Side-chain substitutions in a minibinder against alcohol dehydrogenase

The binder covered a broad surface of an alcohol dehydrogenase from Enterobacteriaceae: a largely hydrophobic helical patch bordered by charged residues, an exposed strand edge, and the last residues of the chain shown. All structures and binding effects here are predictions and may be mistaken.

Target sequence: MLWHKLPKSIYFRRGSLPIALDEVITDGHKRALIVTDRFLFNNGYADQITSVLKAAGVETEVFFEVEADPTLTIVRKGADLANSFKPDVIIALGGGSPMDAAKIMWVMYEHPETHFEELALRFMDIRKRIYKFPKMGVKAKMVAITTTLRYRF

Starting binder sequence: EISIKPIVKALLIRMPRSYLQDNDSDEVARLLSLAEASDDPDEVSDIFNYFTDKYMGVRAYNILQ

A model of the two together, with the target as the first chain:
Amino acid sequence: MLWHKLPKSIYFRRGSLPIALDEVITDGHKRALIVTDRFLFNNGYADQITSVLKAAGVETEVFFEVEADPTLTIVRKGADLANSFKPDVIIALGGGSPMDAAKIMWVMYEHPETHFEELALRFMDIRKRIYKFPKMGVKAKMVAITTTLRYRF
Amino acid sequence: EISIKPIVKALLIRMPRSYLQDNDSDEVARLLSLAEASDDPDEVSDIFNYFTDKYMGVRAYNILQ
């Protein structure tokens, strides 16, 4: 049984945050952008992440303006922060809204010429099913730290 | 002001087949059918994040209490 044929998703139980952060450090990342919402930021979850990473010599920035129904305007503001900070890892923290926002920010950062308003047209989505998803992970890797159960389907 | 929800759905539906592995194709087809038929943005978001986590090299961790 080859390891690369196993599911790539890794789920941690309570107390697994130190393991996740140790893997970021061990992977050699030097510049981490944390993407989260204001609730998790105000409750100290981002500080838990940044204090550990900073102690290991990793530079950090936090984007915490993600709302429950994120907009292109807010996500593009996050992408502008990414473009100025130049992370080599983006860490999404929270539930569905921070996850969605972080991944759209990741596309914006990796592919700044993407026409997101055109992508919002639903009729084109059905007819363009074989359109290539852009190559990701060149400027930054993505780490997802979720606070909710996923995969309810 | 434009929600990202339609963009999440658009990215999910347009993911290239080159991310598919042979023994995953039925699962991918089922999930895409669910996403296309769904009028629940949270369900579409969950499918999108499952897909990107599983197939796009995202390292995923859950810290649920």
């Amino acid at each position: 049984m080859l390891w690369h044929k196993l599911p790539k998703s890794i789920y941690f139980r309570r107390g697994s945050l130190p393991i996740a952060l140790d893997e970021v450090i061990t992977d050699g990342h030097k510049r981490a952008l944390i993407v989260t919402d204001r609730f998790l930021f105000n409750n100290g979850y981002a500080d838990q992440i940044t204090s550990v990473l900073k102690a290991a010599g990793v530079e950090t920035e936090v984007f915490f303006e993600v709302e429950a129904d994120p907009t292109l305007t807010i996500v593009r503001k996050g992408a502008d922060l990414a473009n100025s900070f130049k992370p080599d890892v983006i860490i999404a923290l929270g539930g569905g809204s921070p996850m969605d926002a972080a991944k759209i920010m990741w596309v914006m950062y990796e592919h700044p010429e993407t026409h997101f308003e055109e992508l919002a047209l639903r009729f084109m989505d059905i007819r363009k099913r074989i359109y290539k998803f852009p190559k990701m992970g060149v400027k930054a890797k993505m780490v997802a730290i979720t606070t909710t159960l996923r995969y309810r389907f | 002001e434009i929600s990202i929800k339609p963009i999440v759905k658009a990215l999910l539906i347009r993911m290239p087949r080159s991310y598919l592995q042979d023994n995953d194709s039925d699962e991918v087809a089922r999930l895409l059918s669910l996403a296309e038929a769904s009028d629940d943005p949270d369900e579409v978001s969950d499918i999108f994040n499952y897909f990107t986590d599983k197939y796009m090299g995202v390292r995923a961790y859950n810290i649920l209490q």

The binder's first helix lay against target Leu72, Ile104, Phe116 and Phe133, and its third helix faced target Asp100, Lys103 and Phe153. A short binder strand paired with the target's strand from Met142 to Thr146. Each variant was built on the parent, meaning the best design up to that point, and compared with it. Substitutions always refer to the binder.

1. Y50M+N62R left the modelled interface about as good as before, and the parent was kept. In the third helix, Met50 still touched target Phe153 but exchanged target Tyr151 for Trp3. On the strand, Arg62 gave up the asparagine's hydrogen bonds to target Thr146 and Thr148 and rested against Phe12. Gains and losses may have cancelled.

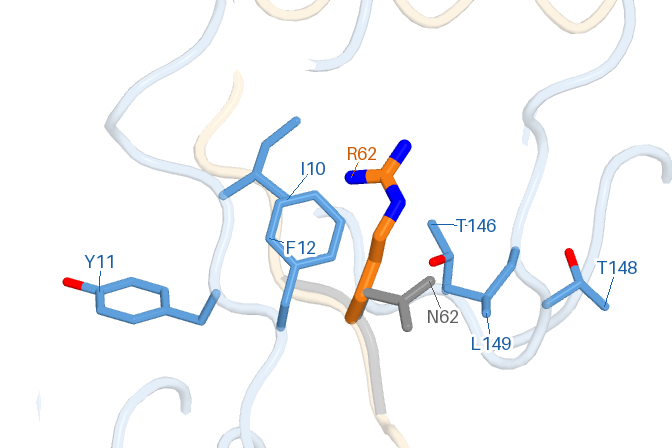
N62R near target Tyr11, Phe12, Thr146 and Thr148, with the old side chain gray, the new one orange and target residues blue. The close-ups each come from a single predicted structure, whose polar contacts are dashed; some don't hold up in repeat predictions, and the text doesn't count them.

2. P6L+V8Y+E43P came out far behind in the prediction. No reliable pose emerged, so new contacts could not be read. In the parent's first helix, Pro6 had touched target Ala120, and Val8 had fitted against Asp100 and Ile104. A tyrosine may be too large for that space, though a proline introduced into the third helix could also have been disruptive.

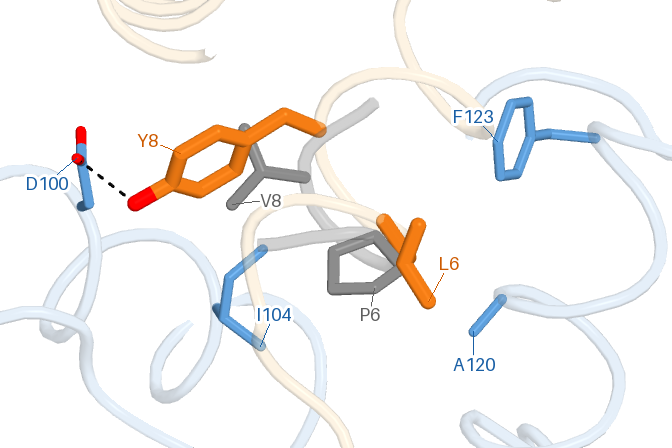
V8Y and P6L with target Asp100, Ile104, Ala120 and Phe123.

3. With R14K+N49H+L64N the modelled interface improved, and this variant became the parent. His49, in the third helix, kept the asparagine's hydrogen bonds to target Asp100 and Lys103 and added packing against Met99 and Asp100, as a flat, polar ring can. Lys14 touched target Tyr131 just as the arginine had. Near the binder's end, Asn64 traded contact with target Leu149 for a hydrogen bond to the Thr147 backbone. The gain could not be assigned to one substitution.

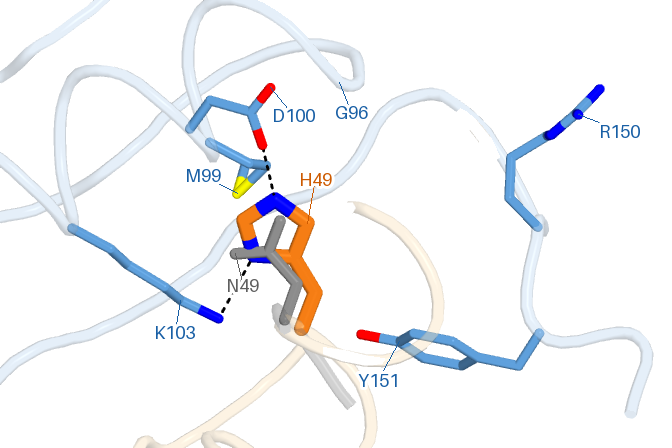
N49H beside target Met99, Asp100 and Lys103.

4. E1D+S18R+L34I made little difference to the prediction and was not retained. Asp1 added hydrogen bonds to target Thr71 and Thr73. Arg18 reached target Lys135, whereas the serine had only grazed Lys132 and Phe133, and neither residue at position 34 made a lasting contact. Extra bonds at an exposed chain end may be worth little because water competes for them.

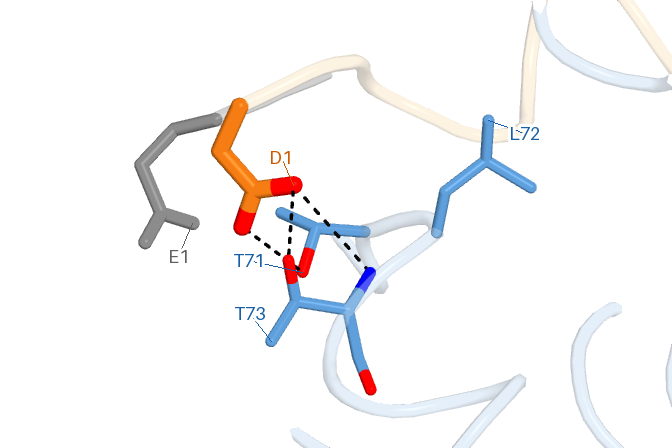
E1D with target Thr71, Leu72 and Thr73.

5. P6A+S45D+I63E was predicted to destabilize the complex greatly. Glu63, just past the strand, kept its backbone pairing with target Thr146 but lost the isoleucine's packing against Leu17, Tyr45, Ile145 and Thr147. Asp45 lost the serine's hydrogen bond to target Asp100, and Ala6 scarcely reached Ala120. Placing one carboxylate at a hydrophobic site and another near an acid was plausibly costly.

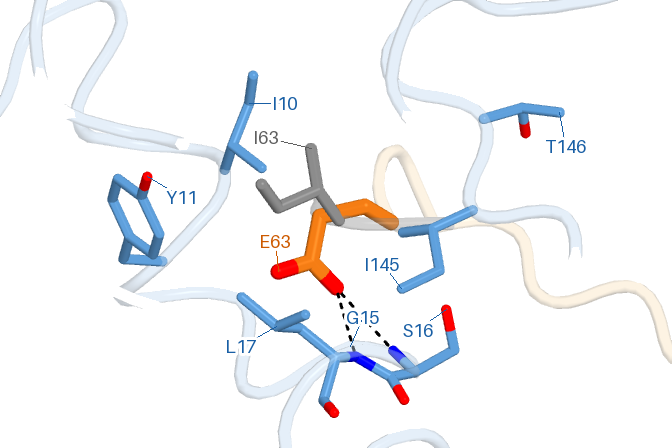
I63E among target Ser16, Leu17, Ile145 and Thr146.

6. The modelled interface deteriorated sharply with K9E+R59A. Ala59 preserved the strand's backbone bonds to target Met142 and Ala144 but could not replace the arginine's salt bridges to Glu23 and Asp27. Glu9, at a previously unengaged position in the first helix, formed a salt bridge with target Arg122. That new pair apparently did not make up for leaving the acidic patch without its partner.

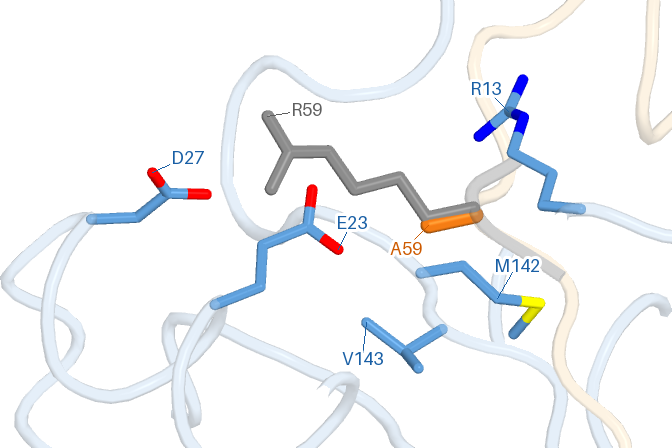
R59A near target Glu23, Asp27 and Met142.

7. K9L+L34M came out behind the parent in the prediction. Leu9, like the lysine, had no lasting target contact, while Met34 in the second helix gained one with target Phe153. The contacts did not explain the decline, although exposed leucine is generally less favorable than exposed lysine.

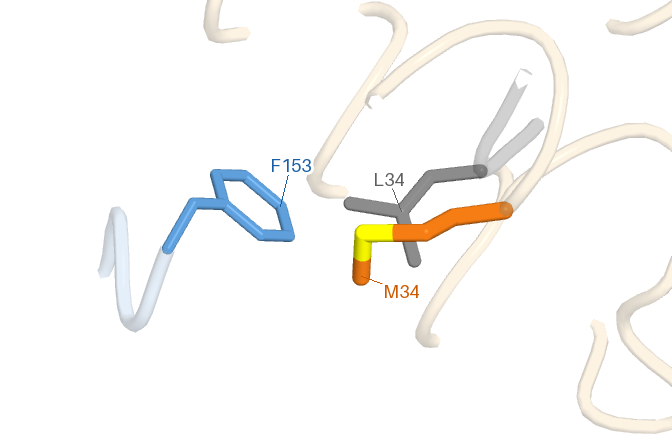
L34M and target Phe153.

8. T52E+R59K was predicted to destabilize the complex severely. Lys59 kept the salt bridges to target Glu23 and Asp27, and Glu52 replaced the threonine's hydrogen bond and packing at target Lys103 with a salt bridge. However, the binder shifted, its Leu31 and Ile47 left target Phe153, and its Ser45 no longer bonded to target Asp100. Matching charges was evidently insufficient, perhaps because side-chain shape also set the pose.

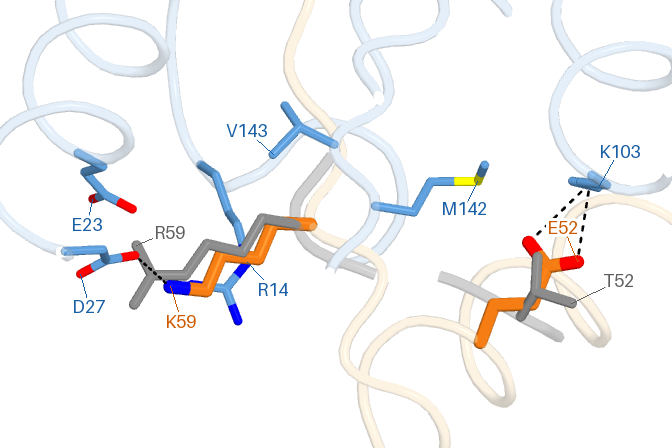
R59K and T52E with target Glu23, Asp27 and Lys103.

9. A29K+Y50T came out far ahead in the prediction and became the new parent. Thr50 kept contact with target Phe153 and gave up the tyrosine's contact with Tyr151, while position 29 in the second helix remained unengaged. The new contacts appeared along the first helix, where Lys14 met target Leu119, and Ser18 touched target Lys132 and bonded to the Phe133 backbone. A smaller residue at 50 may have let the binder settle better, but Lys29 could also have contributed.

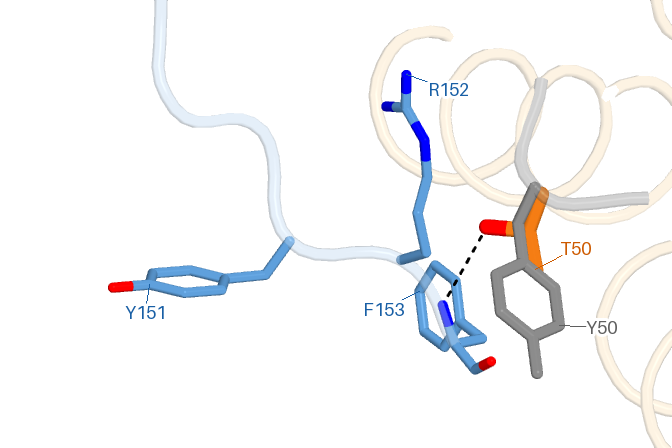
Y50T beside target Tyr151, Arg152 and Phe153.

10. With S25D+T50Y the modelled interface deteriorated greatly. The restored tyrosine touched target Phe153, as the threonine had, and loop position 25 made no lasting contact in either form. The binder moved, and its Ser18 and Gln21 lost contacts with the target loop from Tyr131 to Phe133. This fitted the idea that bulk at 50 affects seating elsewhere.

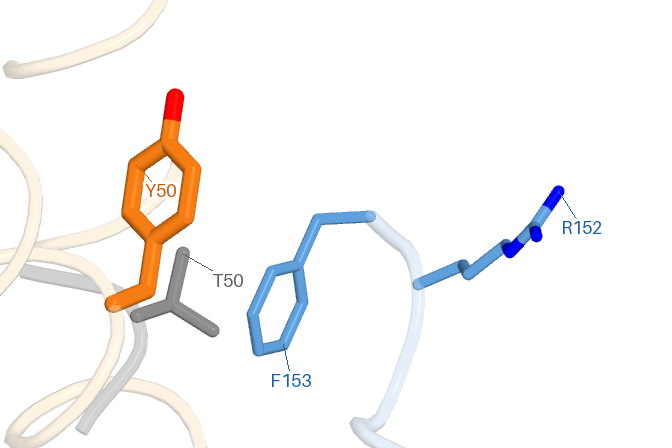
T50Y with target Arg152 and Phe153.

11. L12A+T50Y also fell behind in the prediction, by a smaller margin. Position 12 in the first helix had no lasting target contact before or after, and Tyr50 again met target Phe153. The first helix gained some contacts but lost others, including the salt bridge from its Asp22 to target Lys132. Both returns to tyrosine thus pointed toward threonine, though neither tested it alone.

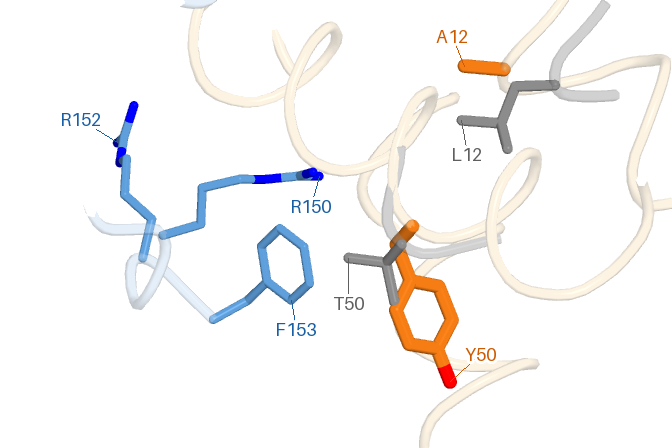
T50Y and L12A, with target Arg150, Arg152 and Phe153.

12. V8S+E27D+I47A was predicted to cause a large loss of stability in the complex. Ser8 hardly reached target Asp100 and Ile104, and Ala47 in the third helix lost the isoleucine's contact with target Phe153. Position 27 stayed unengaged, and the pose changed. Shrinking two hydrophobic side chains probably left both patches poorly filled.

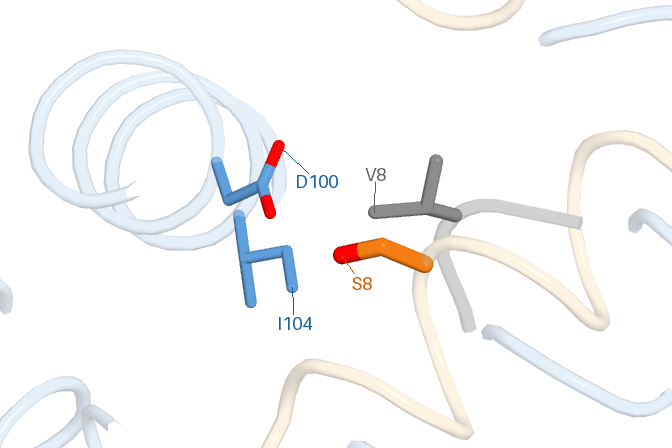
V8S facing target Asp100 and Ile104.

13. The modelled interface deteriorated badly with I7E+S45R+D53K. Glu7 touched target Phe116 and Phe123 but lost the isoleucine's contacts with Leu72, Ile104 and Ala120. Arg45 formed a salt bridge with target Asp100 at the price of lying near the positive Lys103 and Arg152, and Lys53 lost the aspartate's salt bridge to Lys103. The binder shifted, plausibly from both poorer packing and charge repulsion.

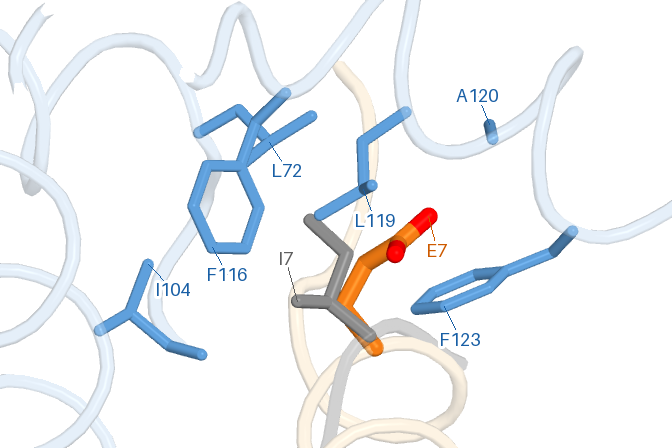
I7E amid target Leu72, Ile104, Phe116, Ala120 and Phe123.

14. V8W+T52G+Q65Y finished far behind in the prediction, with no dependable pose. In the parent, Thr52 had bonded to target Lys103, and the terminal Gln65 had touched target Arg13 and Leu149. Tryptophan may have overfilled the space beside target Ile104, echoing the earlier tyrosine at position 8, while glycine removed a bonding side chain and could have loosened the third helix.

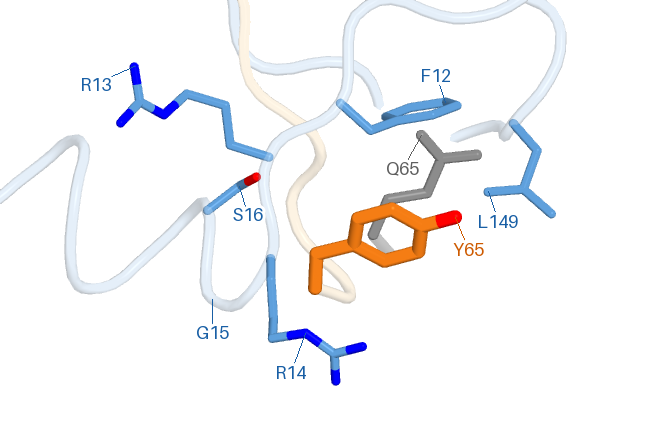
Q65Y near target Phe12, Arg13 and Leu149.

15. E27L+Y55R+N62L was predicted to destabilize the complex. Leu62 exchanged hydrogen bonds with target Ser16, Thr146 and Thr148 for packing against Leu149. The formerly unengaged position 27 now touched target Leu6 and Phe153, and position 55 stayed free. The pose shifted, and binder Pro6, Ile7 and Val8 each lost a contact. That disturbance may have mattered more than the asparagine's bonds, since an earlier variant had given up bonds there without a net penalty.

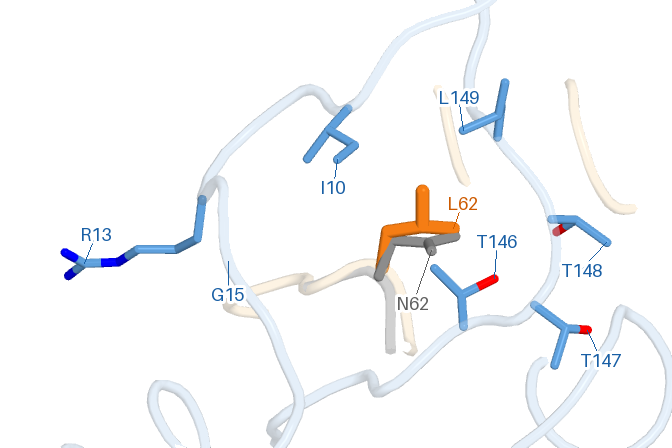
N62L with target Thr146, Thr148 and Leu149.

16. With E1N+S25R the modelled interface deteriorated, and the parent stayed. Asn1 still touched target Thr71 but lost the glutamate's hydrogen bond to Thr73, and Arg25 found no lasting partner. Nearby, binder Gln21 and Asp22 lost their bonds to target Tyr131 and Lys132. Arginine may have disturbed this region, although the two substitutions were not separated.

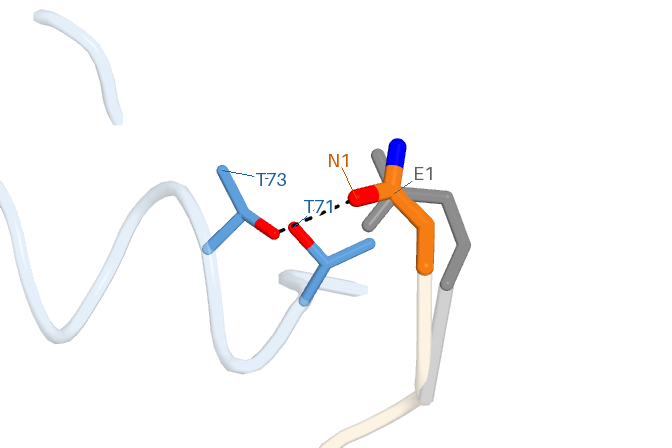
E1N beside target Thr71 and Thr73.

The best design was variant 9, which carried R14K+A29K+N49H+Y50T+L64N. It came out far ahead of the starting binder in the prediction, with a confidently modelled interface.

Final binder sequence: EISIKPIVKALLIKMPRSYLQDNDSDEVKRLLSLAEASDDPDEVSDIFHTFTDKYMGVRAYNINQ

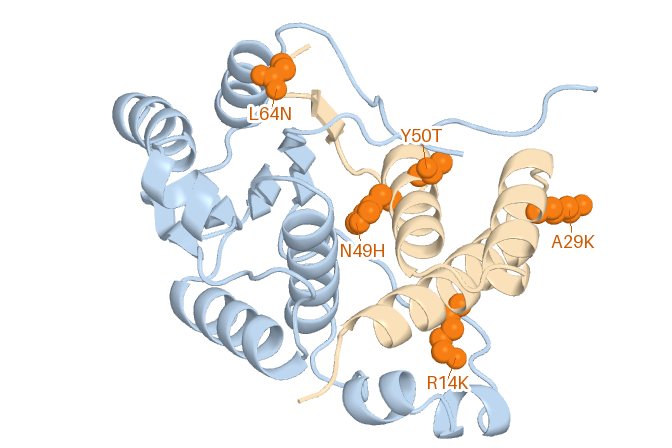
The whole final complex, with the target pale blue, the binder pale orange and the side chains that differ from the start as orange spheres.

For this target, the predictions favor hydrophobic side chains of moderate size at binder positions 4, 7 and 8, covering the patch around target Leu72 and Ile104. Isoleucine suits position 47 against target Phe153 and position 63 against target Leu17 and Ile145. They also favor keeping the strand pairing, with Arg59 facing target Glu23 and Asp27. Around target Asp100 and Lys103, the preferred binder residues are polar: Ser45, His49, Thr52 and Asp53. Threonine is favored over tyrosine at 50, together with close contact between the first helix and the target loop from Tyr131 to Phe133.

The predictions argue against aromatic bulk or serine at 8, acids at 7 and 63, replacing Arg59 even with lysine, and positive charge near target Lys103. They give little reason to add an isolated contact if the established pose is disturbed. Because substitutions were always made in groups, each of these preferences remains an inference.